The target, a redoxin domain-containing protein from Actinomycetota: MLGSGDRAPSFSLDGVADPWSDGPAVLVFFKVTCPVCQLAAPKVQLLADGGARVVAVGEDPPEKLEKYAAKYGQRVPTVSEDPPYAVSEAFGLDAVPTVILVGTDGVIADAVAGWDRDGWNRVAAAAGTRPVSEAGDGLPAFRPG

The starting design, an 84-residue minibinder: RRLIVHRMPDVVFDKYGDELEDVWNEAIANPDDKDEIFDEKIKELNFDDEISEKLTKLMKLAFRFLWDDDESVYDEIMELFREL

A model of the two together, with the target as the first chain:
């Protein structure tokens, strides 16, 4: 998986091109059937509600993405990716969910695979928003995705 | 491996129906009961016995891989997926 210091691959999906071009962007890679993605979905929403520029990339068709948003409360800007999932592959993802902070210069500042409370809170801080999860909130500290 | 297993359930649900996806999502919402949910609910979906048995086993193993982080079942998941 690409990480801190790597250049983010350029992409264009659903009319959204290089989301970081107008300011730092938090990319969230997910799939609607992923158990850990469903667990973490409210925390993706908290990142966006806290002011982070979140763009979610789902490996699913738009109608499934809409049902997921309604069911799990992840109502962030979301783009759809079709097989063979070229954008997910270009980032070298190991798992979903994966959270990637990209600076305006197109360089990855942080990348977190799976649900990782400390990792997601670190991204939140770097994006200028509050922590999204604390011990005792009902989520585990980590699931590998 | 992990992304390959993540990409499998929606292919299965497209082929065998949304009711199977509902069972999968119920297991996610109730992970302590996942095996019982798969065992009981898939039988209710009116598949042939052989298909029902294979789907139940596949869903249990995929959930174990993705949720319980048991990567030892990967080859068995892929065998069942090819059979369905």
């Amino acid at each position: 998986m690409l990480g801190s210091g790597d250049r983010a691959p350029s992409f264009s999906l659903d009319g959204v091109a290089d989301p970081w071009s107008d300011g730092p962007a938090v990319l969230v890679f997910f799939k609607v059937t992923c158990p850990v993605c469903q667990l973490a979905a409210p925390k993706v929403q908290l990142l966006a509600d806290g002011g982070a520029r979140v763009v979610a990339v789902g490996e699913d068709p738009p109608e499934k993405l809409e049902k997921y948003a309604a069911k799990y409360g992840q109502r962030v800007p979301t783009v759809s990716e079709d097989p063979p999932y070229a954008v997910s592959e270009a980032f070298g993802l190991d798992a979903v969910p994966t959270v990637i902070l990209v600076g305006t210069d197109g360089v990855i500042a942080d990348a977190v695979a799976g649900w990782d409370r400390d990792g997601w809170n670190r991204v939140a801080a770097a994006a200028g928003t509050r922590p999204v999860s604390e011990a005792g909130d009902g989520l585990p500290a980590f699931r590998p995705g | 491996r992990r992304l390959i297993v993540h990409r499998m359930p929606d292919v299965v649900f497209d082929k065998y129906g949304d009711e199977l996806e509902d069972v999968w999502n119920e297991a996610i919402a109730n992970p302590d009961d996942k095996d019982e949910i798969f065992d009981e609910k898939i039988k209710e979906l009116n598949f042939d016995d052989e298909i029902s048995e294979k789907l139940t086993k596949l869903m249990k193993l995929a959930f174990r891989f993705l949720w319980d982080d048991d990567e030892s079942v990967y080859d068995e998941i892929m065998e069942l997926f090819r059979e369905l």

The site on the target centred on T33, C34, P35, V36, Q38 and L39. Around these lay a charged region (K31, E59, D60, K64, K71, E89), the aromatic Y72 and Y85, a loop from L93 to V96, and the tail from R143 to G145. The binder approached with helices 1, 2 and 4. All structures and binding outcomes here came from computation, not measurement. Each mutant was built on the best design so far, called the reference, and compared with it.

The first mutant carried H6N and N25E, and the pair was predicted to benefit binding. Binder N6 lay against target C34 and V96, as histidine had. E25 kept the hydrogen bond to target Q38, added one to Y72 and formed a salt bridge with K71. That charge pairing was a plausible source of the gain, although neither replacement was tested alone. Both were carried into the new reference.

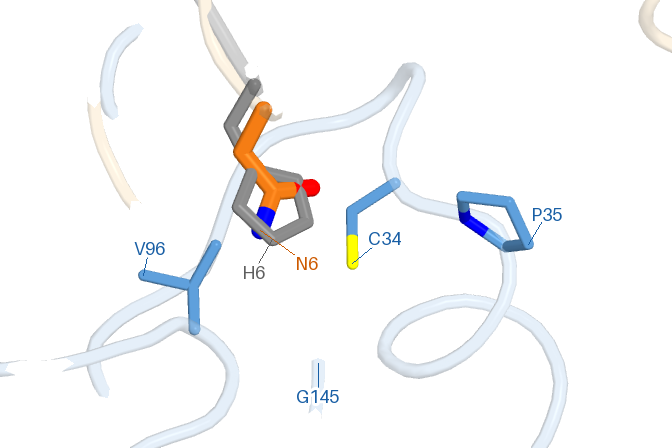
H6N near target C34, P35, V96 and G145, with the old side chain gray, the new one orange and target residues blue. Throughout, dashed lines are the polar contacts of just the one model drawn; the discussion ignores those that don't recur across predictions.

The affinity of the E21R, E25R, D69I mutant was estimated to be lower than that of the reference. Binder R25 lost the polar contacts of glutamate and put a positive charge beside target K71, while R21 put another beside target K64. Repulsion probably outweighed anything I69 gained by reaching target F142.

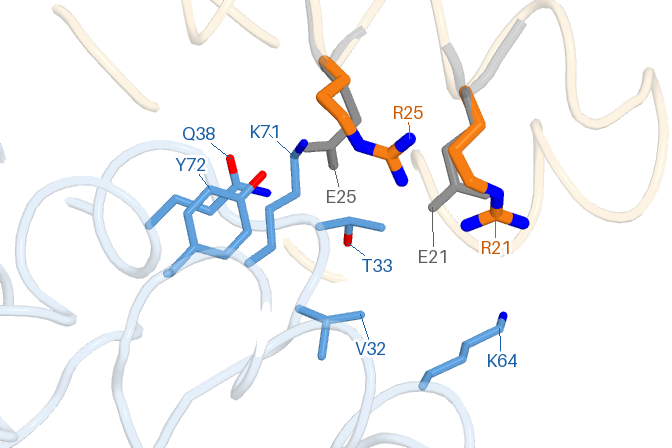
E25R and E21R near target T33, Q38, K64, K71 and Y72.

The R7F, E25A, I28T mutant was expected to bind far more weakly than the reference. No reliable complex emerged, so only the old contacts could be read. Binder R7 had formed salt bridges with target E59 and E89, E25 had paired with target K71, and I28 had rested on target P35 and Q38.

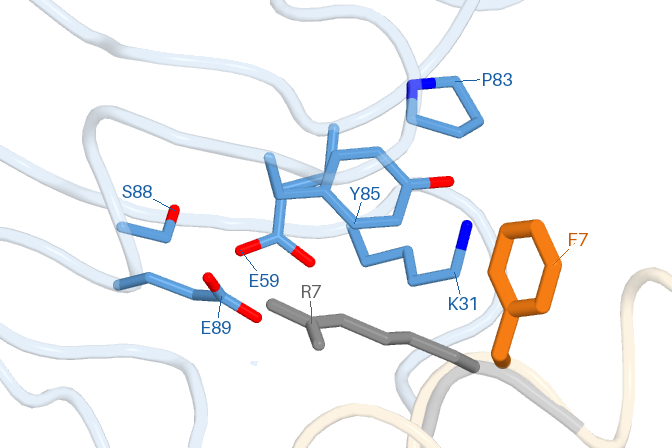
R7F near target K31, E59, Y85 and E89.

Together, R2M, F13Y and L66I were predicted to be very harmful. Binder M2 stayed by the target's tail but lost arginine's hydrogen bond to the G145 backbone. I66 touched target P35 but gave up its own backbone bond to G145, and Y13 remained on target T33. A looser hold on the tail may have contributed.

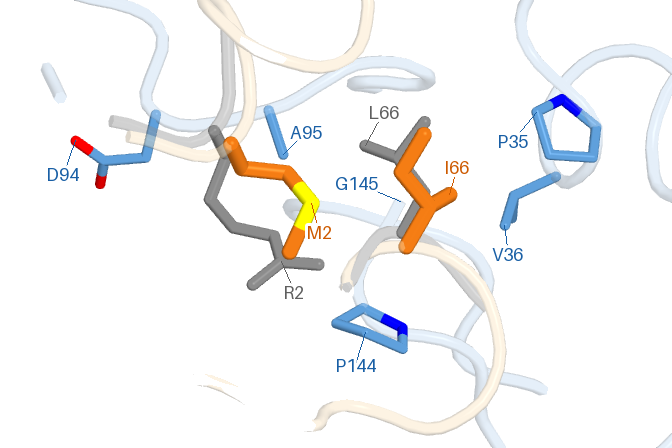
R2M and L66I near target P35, A95, P144 and G145.

With R7F and E21Q, estimated affinity fell far below that of the reference. Binder F7 still lay against target K31 and Y85, and Q21 settled against target T33. An uncharged ring could not pair with target E59 and E89, however, which suggested that position 7 needed charge as well as bulk.

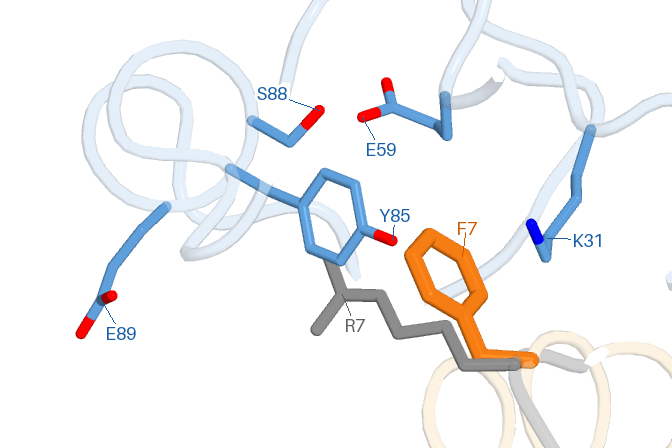
R7F near target K31, E59, Y85 and E89.

The I28L, F65V, D69L mutant was expected to bind much more weakly. Binder L28 kept target P35 but lost Q38, and W24 also came away from P35. V65 lost a marginal contact with target P144, while L69 stayed against that proline. These modest changes did not fully explain so large a drop.

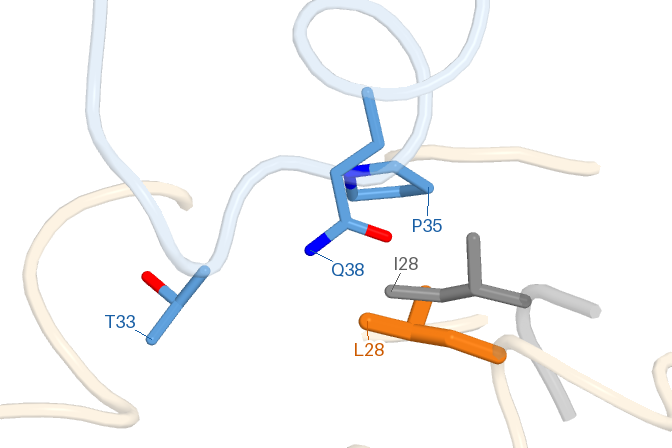
I28L near target T33, P35 and Q38.

For modelled binding, R2A with D14S was severely harmful. Binder A2 retained target A95 but no longer reached P144 or G145, and S14 lost a faint contact with target K64. The salt bridge from binder D68 to target R143 also disappeared, so the tail again seemed less securely held.

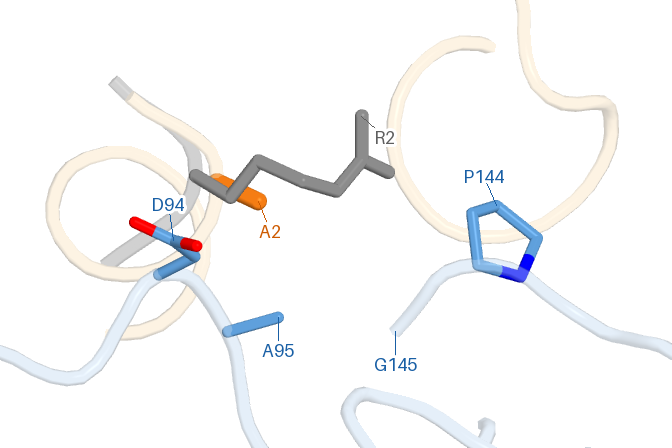
R2A near target D94, A95, P144 and G145.

The affinity estimated for D10Q, I28Y and L66N together was below that of the reference. Binder Y28 reached target L39 and N66 reached target V36, each hydrogen bonding to the backbone. Q10, though, exchanged salt bridges with target K31 and K64 for a hydrogen bond to K64 and contact with T33. The additions apparently did not make up for the lost charge pairing and for contacts shed elsewhere.

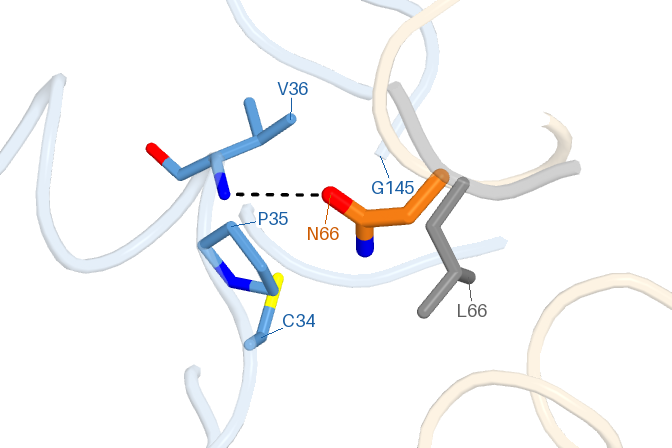
L66N near target C34, P35, V36 and G145.

Much weaker binding was expected from R7S with W67F. Binder S7 only grazed target K31, losing Y85 and the salt bridges to E59 and E89. F67 kept most of tryptophan's contacts but fell short of target V36. Both side chains had shrunk, and either could have been costly.

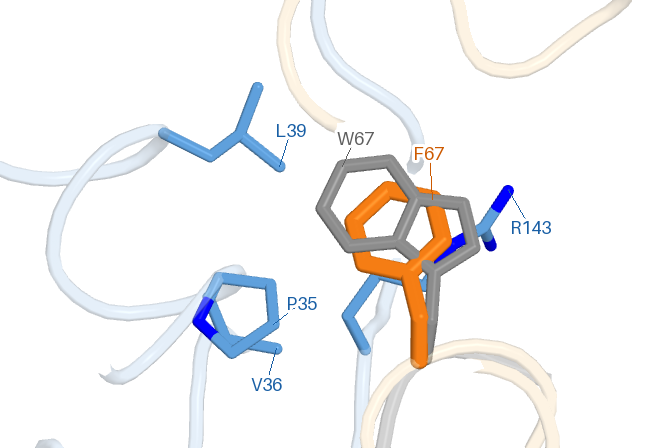
W67F near target P35, V36, L39 and R143.

Pairing E25V with W67F was also predicted to do great harm. Binder V25 could offer no polar bonds to target Q38, K71 or Y72. F67 retained only target P35 and the backbone bond to R143, suggesting that the smaller ring covered this hydrophobic patch less well.

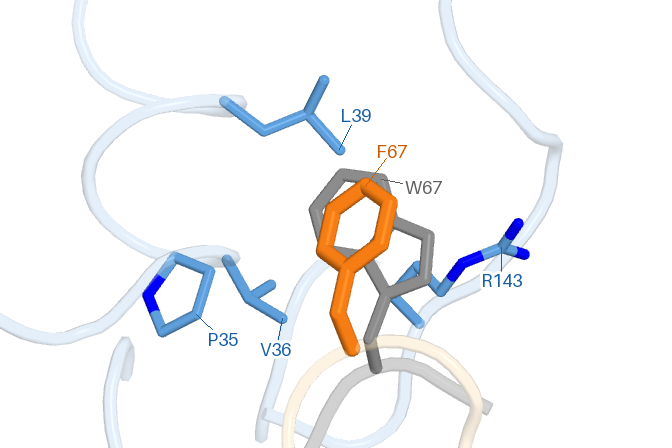
W67F near target P35, V36, L39 and R143.

The R2H, R7M, I28V mutant had a far lower estimated affinity than the reference. Binder H2 lost the hydrogen bond to target G145, and the shorter V28 lost target Q38. M7 preserved contact with target K31 and Y85 without the salt bridges, echoing phenylalanine at this position.

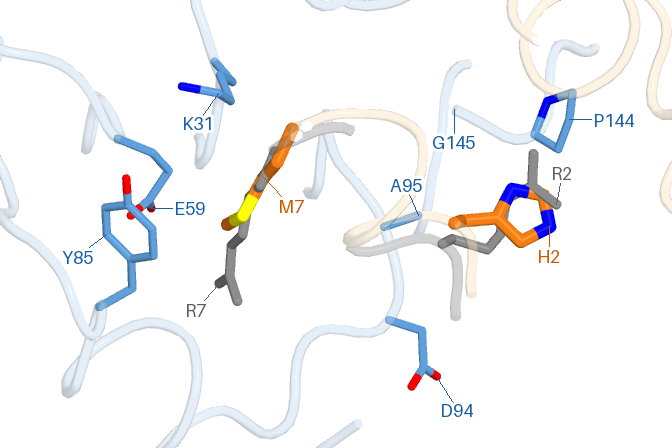
R2H and R7M near target K31, E59, Y85, A95, P144 and G145.

The W24Q, L66S, D69R mutant was expected to bind far less tightly. Binder Q24 kept tryptophan's contacts and added a hydrogen bond to target Q38, S66 added one to target G145, and R69 reached target F142. Meanwhile binder E25 lost its bond to Q38, and D68 its bridge to target R143. The contacts alone did not account for the size of the loss.

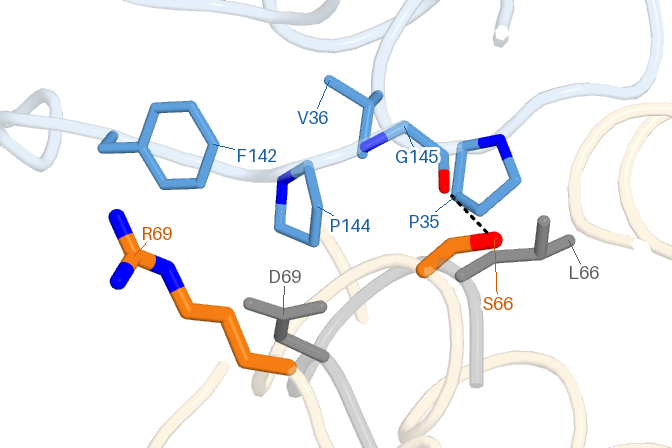
L66S and D69R near target P35, F142, P144 and G145.

The combination of P9Q, E25R and F65I was computed to be highly damaging, and its placement on the target was uncertain. Binder P9 and F65 had been peripheral to the interface. Reversing the charge that faced target K71 was one likely cause, but effects on the binder's own fold could not be excluded.

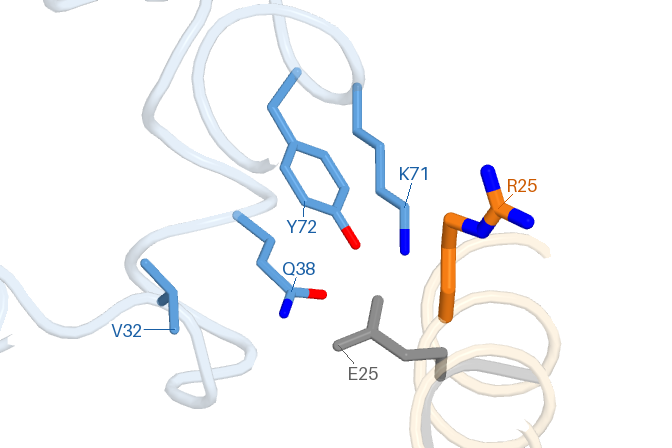
E25R near target Q38, K71 and Y72.

For F13Y, E21R and F63Y, estimated affinity was far below that of the reference. Binder Y13 drew back from target T33, Y63 left target P35, and R21 again faced the like charge of target K64. Binder E25 also lost its hydrogen bonds to target Q38 and Y72. Repulsion and poorer packing may both have mattered.

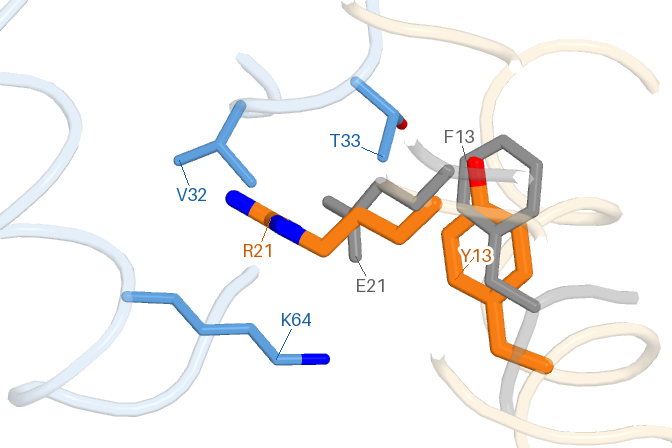
E21R and F13Y near target V32, T33 and K64.

The P9E, D10S mutant was expected to bind more weakly. Binder E9 took over the salt bridges to target K31 and K64, while S10 made no lasting contact. The binder shifted, with R1 gaining contact at target D94 and A95 but R2 losing P144 and its bond to G145. Moving the acid along by one residue evidently did not preserve the fit.

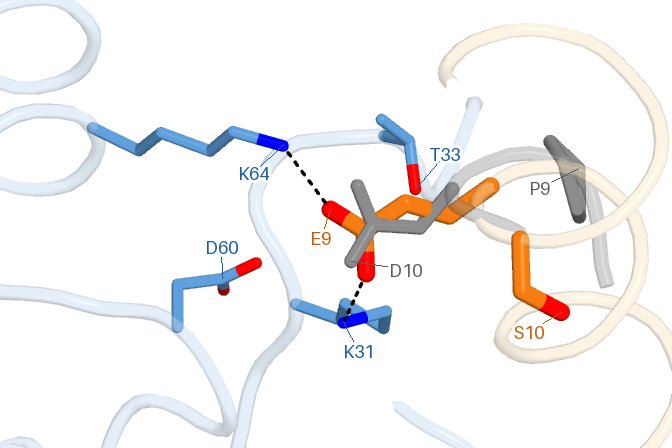
P9E and D10S near target K31, T33, D60 and K64.

Introducing F13H, E25W and F65W was predicted to be very detrimental. No dependable arrangement of the complex was found. Tryptophan at binder position 25 could not have maintained the salt bridge to target K71, but the share of each replacement remained unknown.

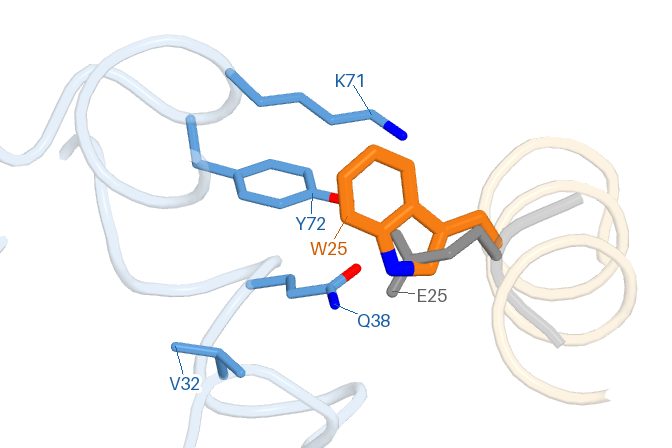
E25W laid onto the earlier design's pose, near target Q38, K71 and Y72.

The affinity of the R2E, N6Q mutant was estimated to be close to that of the reference. Binder E2 lost arginine's contacts and sat near the like charge of target D94. Q6 left target C34 but hydrogen bonded to the G145 backbone, possibly compensating for R2. Arginine at position 2 was therefore not indispensable. The reference was retained.

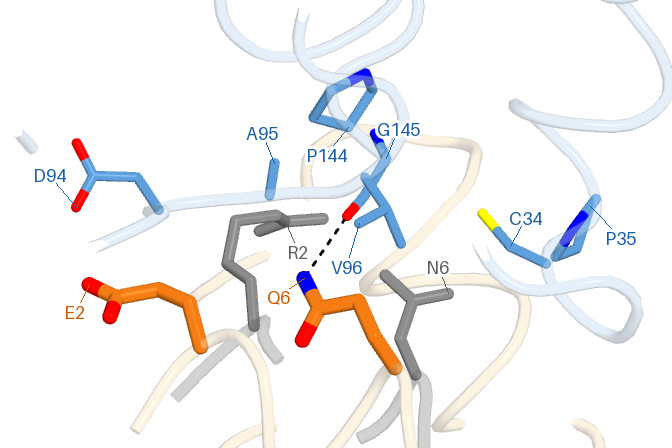
N6Q and R2E near target C34, D94, V96 and G145.

The P9V, F13L, D69G mutant was predicted to bind more strongly than the reference. Binder L13 kept the contact with target T33, V9 had no persistent partner, and G69 only brushed target P144. No new contact explained the gain. Removing a proline from helix 1 or freeing the loop with glycine might have let the binder settle better. All three replacements passed into the new reference.

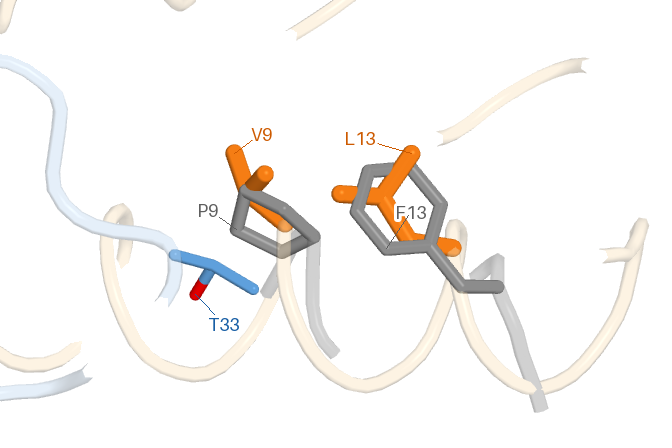
F13L and P9V near target T33.

Adding R1N, D10H and I28Y was predicted to harm binding. Binder N1 lost the backbone hydrogen bond to target D94. H10 hydrogen bonded to target K31 but lost the salt bridges to K31 and K64. Y28 extended to target L39 and Y72, yet, as before, its wider contact did not rescue a mutant lacking D10.

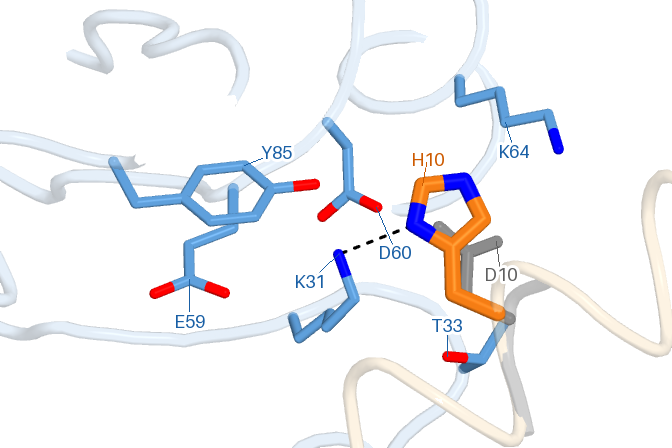
D10H near target K31, E59, D60 and K64.

The best design overall thus carried H6N, P9V, F13L, N25E and D69G. Its modelled interface was confident, and it was predicted to bind far better than the starting design.

Its sequence: RRLIVNRMVDVVLDKYGDELEDVWEEAIANPDDKDEIFDEKIKELNFDDEISEKLTKLMKLAFRFLWDGDESVYDEIMELFREL

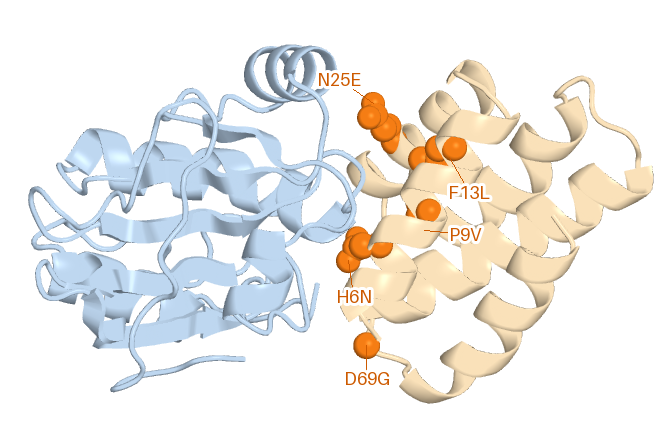
The whole final complex, with the target pale blue, the binder pale orange and the side chains that differ from the start as orange spheres.

Because replacements always came in groups, the lessons rested on recurring patterns. The predictions favored matched charges: arginine at binder position 7 for target E59 and E89, aspartate at 10 for target K31 and K64, and glutamate at 25 for target K71. They also favored hydrophobic cover around target P35 from binder W24, I28, F63 and W67, with leucine at 3 against the target's L93 to V96 loop and at 13 against T33. The target's tail was held by binder R2, the L66 and W67 backbones, and D68, while the preferred design had small residues at 6 and 69.

The predictions argued against removing those matched charges, placing arginine at binder positions 21 or 25 beside the target's lysines, shrinking W67, or putting a bulky side chain at 69. Extra contacts were repeatedly insufficient when established ones were lost.